Target, a YlbF family regulator from Pseudobacteroides: MDIIDKAKELGNMLKESQQMANLKKAEETLMQDDKGKGFLNDLYMLQQEMSDAMSETTDKSVIEDINNRYSLKQNEVLSYEVTRSYFEAKGNFDKLMKQINDVIMYSLTGQEPCSDDNCSSCGCGCDH

Starting design, a 63-residue minibinder: SRKEKIRQLLRNFEEIAEAAADFLALIAARNGDPEEARRFAERASKQTKKIEEYFEEELEEES

Folding the sequences together gives this model.
């Protein structure tokens, strides 16, 4: 069995996973919900607005205003059951994909992947 | 701290933006427009990179 056959087997297992089933269900629910679809479109448009402002050397106060509006919309998304369920299912599926990728990379490099919030090895602000 | 607020903003932005773009791409694909679906993912990635670069420059200027 060659490496491509193994990749096909993995793809089939992903298609049949609980994480994929949950994501598909949440996607279908959101697809039928005009309010939830509107929230995601609003986030996308605010991201575009932020990117445009940053490309135009815009006043920092304008960027801060767009960021505040983005944060408010993000809170609406996480407070609404339909959109929250989508992000949770998407996050669970993305976590599975990350685990698969980490296993592969560890096999190739011998380096254990960075797990959770271990700050001691990355030297961020965890010392204080 | 200002650095911590910027890092938290970038992390939250990346997670939410990616998931939102993936859903909009799904809508485009179901409407029979797979090229538009690909464009949503590409556009979101470019936007995220621009935002990351902006805040990284802000962090360097403040130090």
């Amino acid at each position: 069995m060659d490496i491509i056959d193994k990749a096909k087997e993995l793809g089939n297992m992903l298609k049949e996973s609980q994480q994929m089933a949950n994501l598909k269900k949440a996607e279908e629910t959101l697809m039928q919900d005009d309010k939830g679809k509107g929230f995601l479109n609003d986030l996308y448009m605010l991201q575009q607005e932020m990117s445009d402002a940053m490309s135009e050397t815009t006043d920092k106060s304008v960027i801060e205003d767009i960021n505040n509006r983005y944060s408010l919309k993000q809170n609406e998304v996480l407070s609404y059951e339909v959109t929250r369920s989508y992000f949770e299912a998407k996050g669970n599926f993305d976590k599975l994909m990350k685990q698969i990728n980490d296993v592969i990379m560890y096999s190739l490099t011998g380096q254990e992947p960075c797990s959770d919030d271990n700050c001691s090895s990355c030297g961020c602000g965890c010392d204080h | 701290s200002r650095k911590e607020k910027i890092r938290q903003l970038l992390r939250n932005f990346e997670e939410i933006a990616e998931a939102a773009a993936d859903f909009l791409a799904l809508i485009a694909a179901r409407n029979g427009d797979p090229e538009e679906a690909r464009r949503f993912a590409e556009r979101a990635s470019k936007q995220t990179k621009k935002i990351e670069e902006y805040f990284e420059e802000e962090l360097e200027e403040e130090s």

The site is a helical surface of the target, with nonpolar and aromatic side chains (L30, M31, L40, Y44, M50, M54, I63, Y70, Y86, F87) set among polar ones (E27, E28, K37, Q47, Q48, S51, S55, K60, Q74, K90). The binder lays two helices against it. All structures here are modelled, and every verdict on binding is a prediction drawn from those models, not a measurement.

Each mutant is compared with the parent sequence, the best design up to that point. Below, residues belong to the binder unless marked as the target's.

## Mutant 1: E35A

What is the predicted effect of E35A on complex formation?

Result: Complex formation is predicted to be essentially unaffected. Position 35, on helix 2, makes no steady target contact as either glutamate or alanine, so removing the charge seems to cost the interface nothing. The change is not kept.

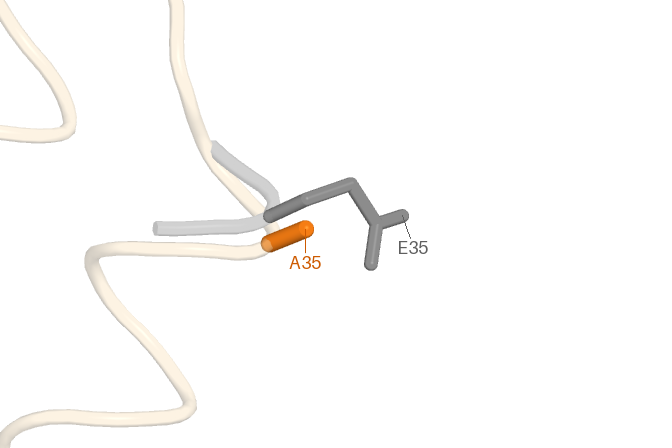
E35A, with no target residue near enough to draw; close-ups show the old side chain in gray, the new one in orange and target residues in blue. Each close-up shows one of several predicted models, with close polar atoms joined by dashes; a bond that most other predictions lack is treated as absent in the text.

## Mutant 2: A19L and R30V

Is the A19L/R30V mutant a stronger or weaker binder than the parent sequence?

Result: Weaker, by prediction. On helix 1, A19 rests against target F87 and K90 while its backbone hydrogen-bonds to target Y86. R30 forms a salt bridge with target E28 and lies against target M31. The mutant cannot be placed reliably, so its contacts are unknown. Leucine may crowd a snug spot, and valine cannot form the salt bridge, but either could be responsible. Both are dropped.

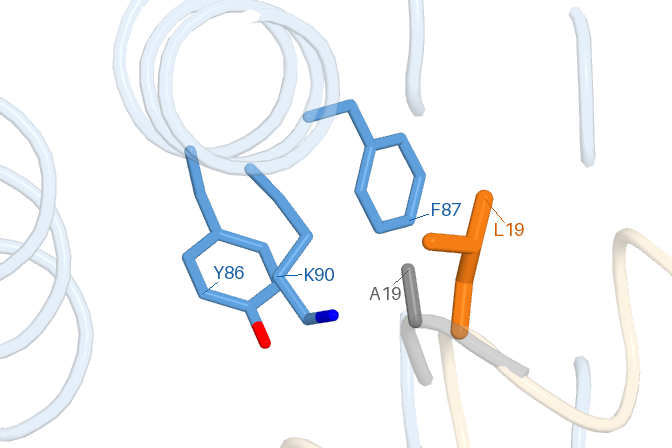
A19L beside target Y86, F87 and K90.

## Mutant 3: N12D

Does N12D enhance affinity over the parent sequence?

Result: No, predicted affinity is comparable. Asparagine and aspartate at this helix 1 position both just graze target Q74, probably too lightly for the added charge to matter. N12 stays.

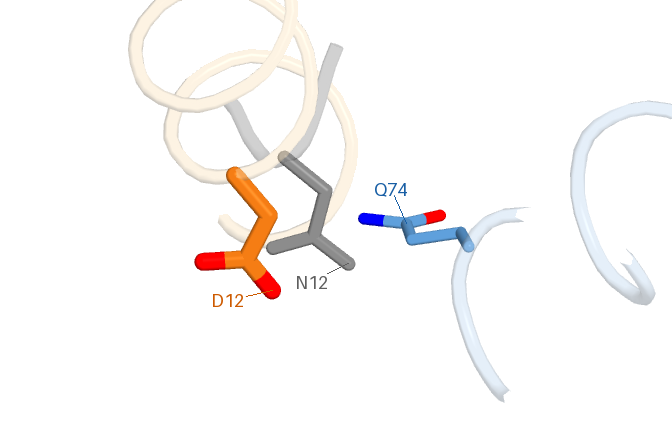
N12D near target Q74.

## Mutant 4: A20T

Is A20T predicted to strengthen or weaken binding?

Result: It is predicted to strengthen binding greatly. A20, on helix 1, only brushes target L40 and F87, whereas threonine packs against target L40 and Y44. The slightly larger, branched side chain probably fills space that alanine leaves empty. The gain comes despite two lost hydrogen bonds, from T48 to target Q47 and from K50 to target S55. A20T enters the parent sequence.

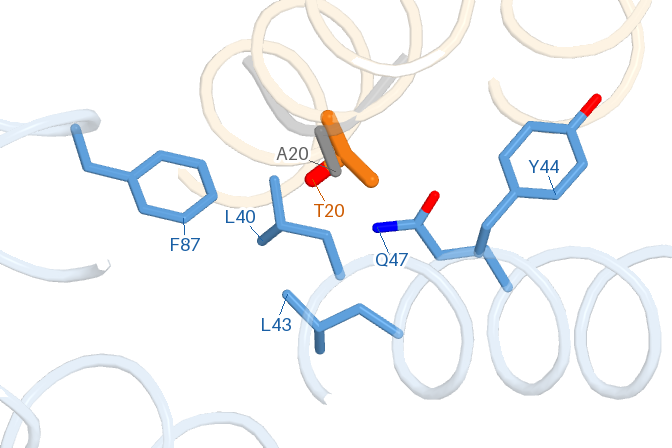
A20T among target L40, L43, Y44, Q47 and F87.

## Mutant 5: K50Q

Which better describes K50Q: a stronger binder than the parent sequence, or a weaker one?

Result: Neither; it is predicted to bind equivalently. On helix 2, lysine's packing against target S55 gives way to a hydrogen bond from glutamine to target S51, while I27 loses touch with target M31. The exchange appears to be even, and the parent sequence stands.

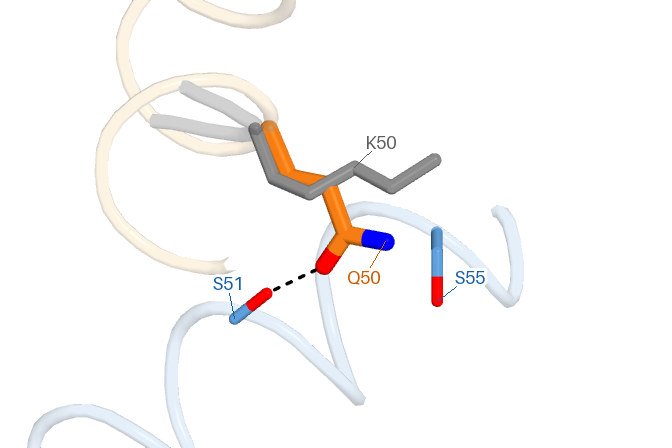
K50Q beside target S51 and S55.

## Mutant 6: F13P

Should F13P be considered a downgrade from the parent sequence?

Result: Yes, a large predicted downgrade. The F13 ring packs against target Q47 and Y70, but proline makes no steady contact. R43 also loses its hydrogen bond to target Y44, and K50 its contact with target S55. Proline lacks the backbone NH a helix needs, so it may distort helix 1 as well as removing the ring. F13 stays.

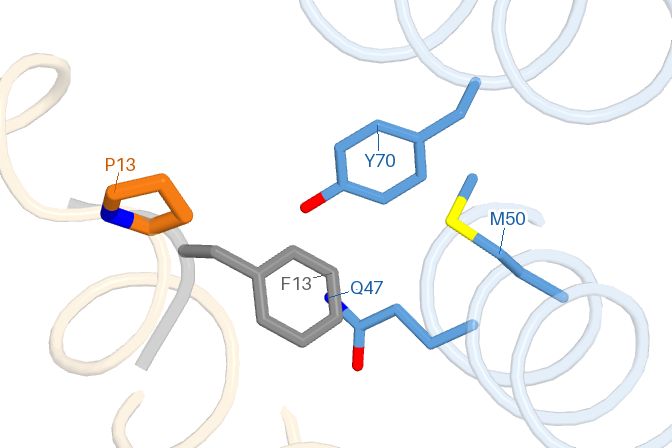
F13P with target Q47, M50 and Y70.

## Mutant 7: F40I and K50Q

How are F40I and K50Q together predicted to affect complex formation?

Result: Complex formation is predicted to be favoured. Isoleucine at position 40 on helix 2 packs against target Y44, as phenylalanine does, and Q50 again trades target S55 for a hydrogen bond to target S51. A19 gains packing on target Y86, while binder Q47 loses its packing on target Q47 and its hydrogen bond to target Q48. Since K50Q alone is neutral, F40I probably supplies the gain, by itself or in combination, though the contacts do not show how. Both are carried forward.

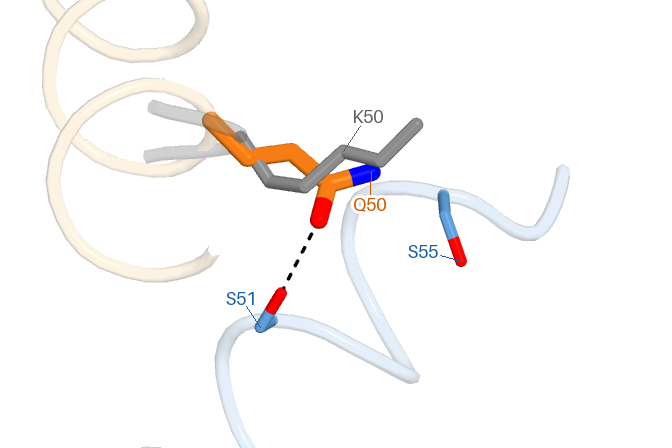
K50Q, one of the two changes, beside target S51 and S55.

## Mutant 8: T48L

Does T48L make a stronger or weaker binder than the parent sequence?

Result: Neither; it is predicted to be about on par. In this background, neither side chain at position 48 on helix 2 holds a steady target contact. Binder Q47 recovers the contacts it has just lost and F13 reaches target M50, without a clear benefit. T48 stays.

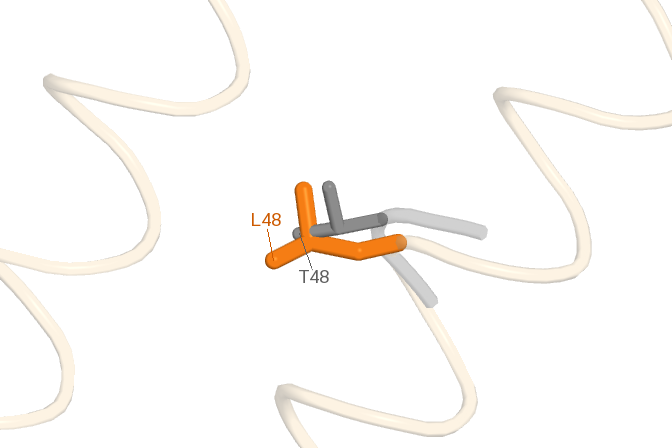
T48L, with no target residue near enough to draw.

## Mutant 9: F23K

Does F23K show enhanced affinity over the parent sequence?

Result: No, predicted affinity is greatly diminished. F23, on helix 1, nestles among target E27, L30, M31, K37, L40 and Y86. Lysine keeps all but target K37 and adds a salt bridge to target E27. Elsewhere, L24 gains target L40, but D22 stops packing on target K90 and L26 on target E27. A thin, charged chain is probably a poor substitute for a broad ring in this largely nonpolar pocket, even with a salt bridge. F23 stays.

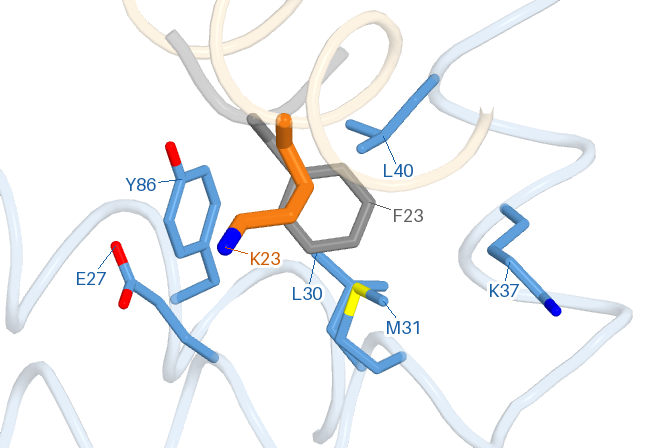
F23K among target E27, L30, M31, K37, L40 and Y86.

## Mutant 10: L9I and Y54L

Is the L9I/Y54L mutant predicted to strengthen or weaken binding?

Result: It is predicted to weaken binding. Position 9, on helix 1, has no steady contact in either the parent sequence or the mutant. On helix 2, Y54 spans target M54 and I63, while the shorter leucine reaches only target M54. That lost reach is a plausible cause, although the changes are not tested separately. Neither is kept.

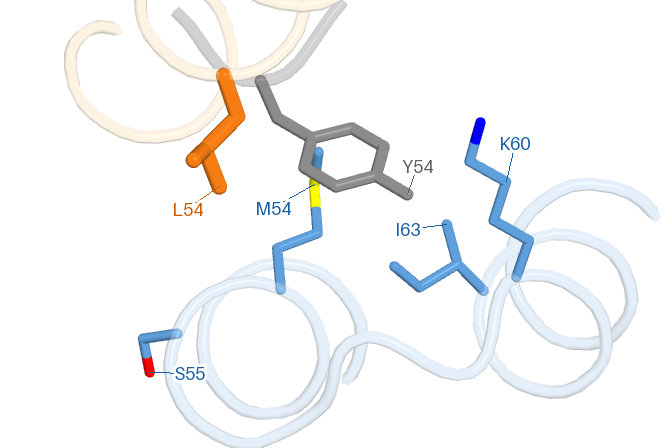
Y54L with target M54, S55, K60 and I63.

## Mutant 11: I16L and I51Y

Is I16L/I51Y better described as a stronger binder than the parent sequence, or a weaker one?

Result: A weaker one, by prediction. Leucine at position 16 on helix 1 keeps isoleucine's contacts with target Q74 and F87. On helix 2, tyrosine keeps those of I51 with target M50 and M54, loses target S51 and adds a hydrogen bond to target N67. A poorer fit at either position could outweigh that bond, but the contacts do not settle it. Both are dropped.

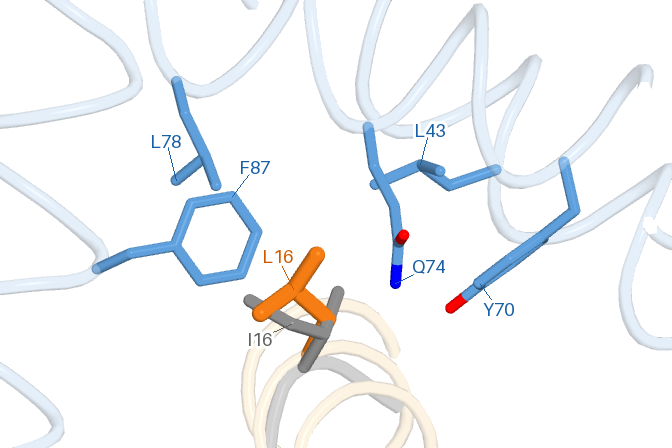
I16L among target L43, Y70, Q74, L78 and F87.

## Mutant 12: I16V and Y54E

Would I16V/Y54E count as a downgrade from the parent sequence?

Result: Yes, a large predicted downgrade. The smaller valine keeps target F87 but loses target Q74. Glutamate, like leucine before it, touches target M54 and misses target I63, and it also brings a charge to a nonpolar patch. A19 stops packing on target Y86, while Q50 gains a hydrogen bond to the backbone of target S51. Thinner packing on both helices is the likely explanation, with each change's share unknown. Neither is kept.

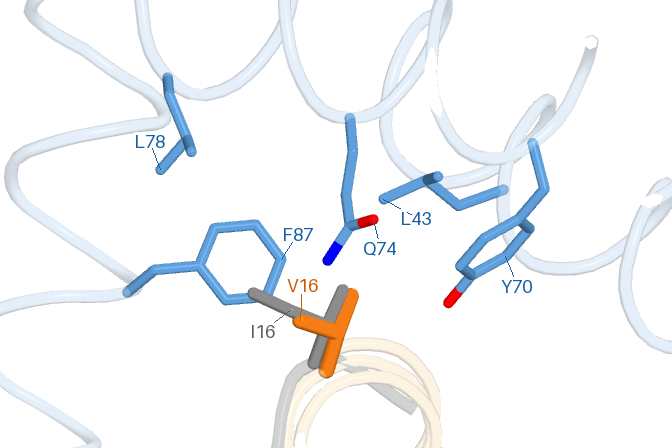
I16V among target L43, Y70, Q74, L78 and F87.

## Mutant 13: I27L and A44S

Predict the effect of I27L and A44S on complex formation.

Result: Complex formation is predicted to be favoured. L27, on helix 1, lies against target K37 just as isoleucine does. On helix 2, A44 only skims target Y44, whereas serine hydrogen-bonds to target Q47. L24 also gains target L40, and binder Q47 now packs against and hydrogen-bonds to target Q47. A small hydroxyl suits a glutamine partner and may help, but the credit belongs to the pair. Both join the parent sequence.

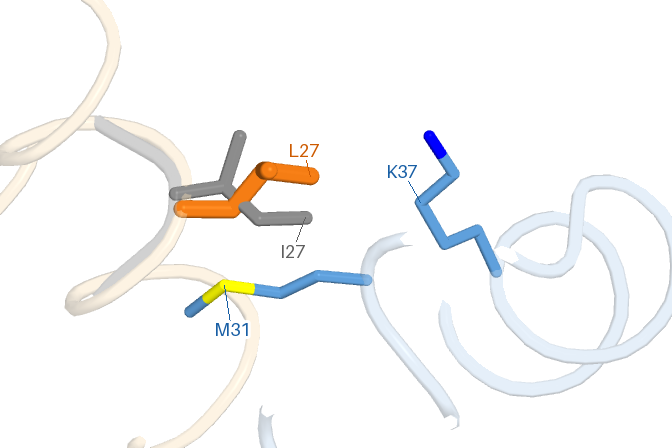
I27L beside target M31 and K37.

## Mutant 14: Q47S

Is the Q47S mutant a stronger or weaker binder than the parent sequence?

Result: Stronger, by prediction. Binder Q47, on helix 2, packs against target Q47, Q48 and S51 and hydrogen-bonds to the first. Serine gives up that packing but hydrogen-bonds to both glutamines. Target Q47 also gains hydrogen bonds from T48 and the S44 backbone, plus packing from I51. The shorter side chain may let helix 2 settle around it, outweighing the loss of A19's packing on target Y86 and R43's hydrogen bond to target Y44. Q47S is carried forward.

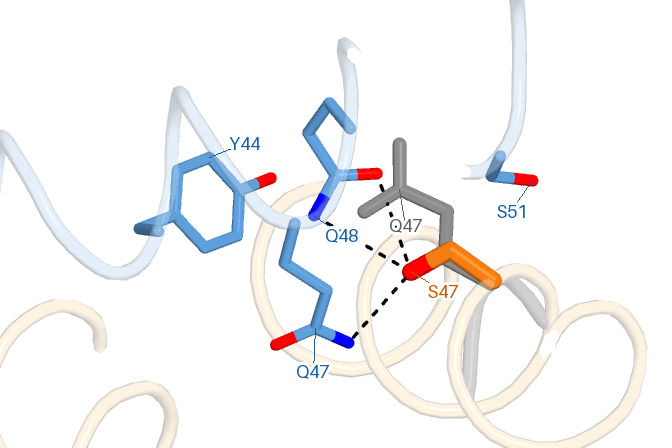
Q47S with target Y44, Q47, Q48 and S51.

## Mutant 15: E57R

Does E57R improve affinity over the parent sequence?

Result: No, predicted affinity is comparable. Neither side chain at this helix 2 position engages the target steadily, which probably explains why even a charge reversal is tolerated. E57 stays.

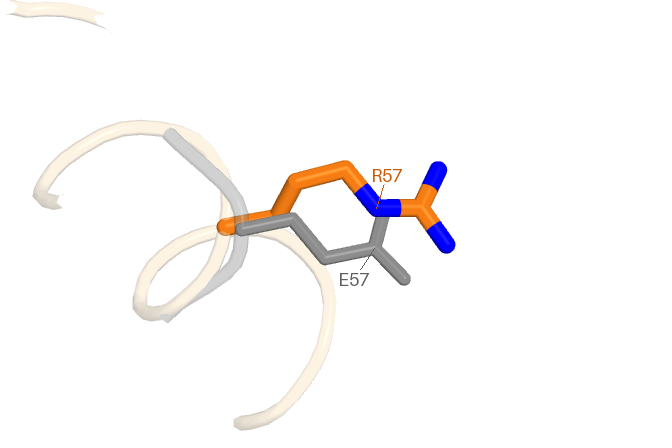
E57R, with no target residue near enough to draw.

## Mutant 16: N12L

Is N12L expected to strengthen or weaken binding?

Result: Neither; predicted binding stays about the same. Leucine, like asparagine and aspartate, makes only glancing contact with target Q74. A19 regains packing on target Y86, to little apparent effect. The change is not kept.

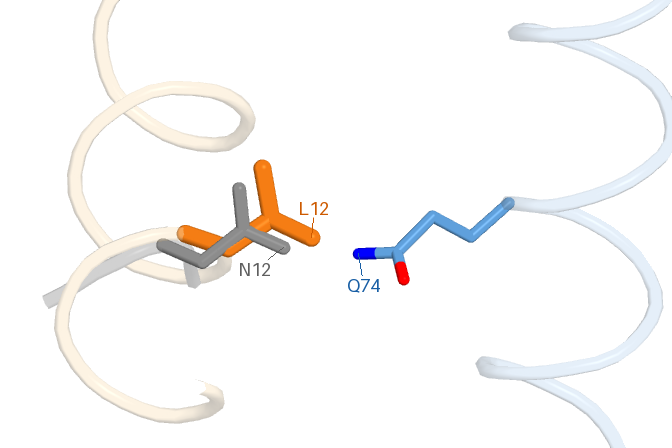
N12L near target Q74.

## Mutant 17: N12L and F13I

Which better describes N12L/F13I: a stronger binder than the parent sequence, or a weaker one?

Result: It is predicted to be a weaker one. L12 now packs against target Q74, but I13 holds only target Y70, without the ring's contact with target Q47. S47 gains packing on target Q47 while I51 loses it, and Q50 loses hydrogen bonds to target S55 and the target S51 backbone. Since N12L alone is neutral, F13I is the likely cause, in keeping with the loss of the ring in F13P. Both are dropped.

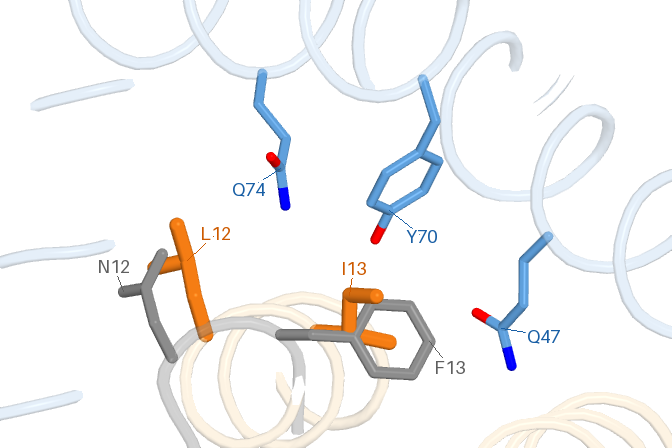
F13I and N12L with target Q47, Y70 and Q74.

## Mutant 18: E58D and E61R

Is E58D/E61R a downgrade from the parent sequence?

Result: No, it is predicted to be essentially a lateral move. Near the end of helix 2, aspartate preserves the salt bridge from position 58 to target K60. E61 scarcely meets that lysine, and arginine makes no steady contact. A19 gains packing on target Y86, and Q50 loses its bond to the target S51 backbone. The retained charge pair may explain the tolerance. Neither change is kept.

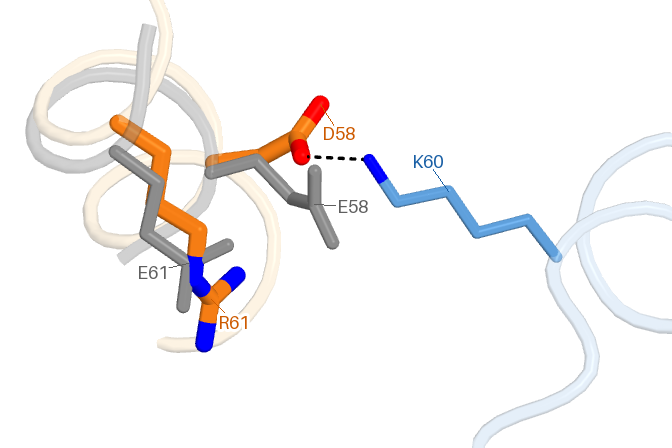
E58D and E61R near target K60.

## What the target wants

The best design is mutant 14, which carries A20T, I27L, F40I, A44S, Q47S and K50Q. It is predicted to bind far better than the starting design, with a confidently modelled interface.

Its sequence: SRKEKIRQLLRNFEEIAEATADFLALLAARNGDPEEARRIAERSSKSTKQIEEYFEEELEEES

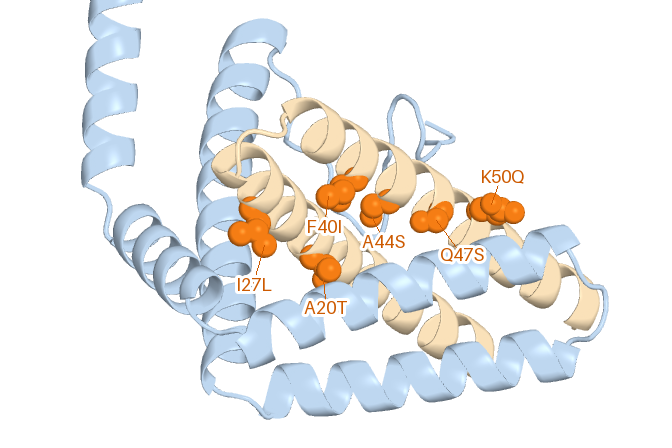
The whole final complex, with the target in pale blue, the binder in pale orange and side chains that differ from the start as orange spheres.

On helix 1, the predictions favor aromatic rings at position 13, against target Q47 and Y70, and at position 23, in the pocket around target L30, M31, L40 and Y86. Threonine at 20, against target L40 and Y44, gives the largest predicted gain from a single change. Keeping I16, a small A19 and the R30 salt bridge also looks prudent, though these are varied only in pairs.

On helix 2, they favor short hydroxyl side chains facing target Q47 and Q48, most clearly serine at 47. S44, L27 and I40 are supported as members of paired changes. I51 and Y54 cover the nonpolar patch of target M50, M54 and I63, and an acid of either length at 58 pairs with target K60.

The predictions argue against proline at 13, lysine at 23 and, less directly, smaller side chains at 13, 16 and 54. A new hydrogen bond or salt bridge does not guarantee a gain, and the changes tried at the peripheral positions 12, 35, 57 and 61 make little predicted difference.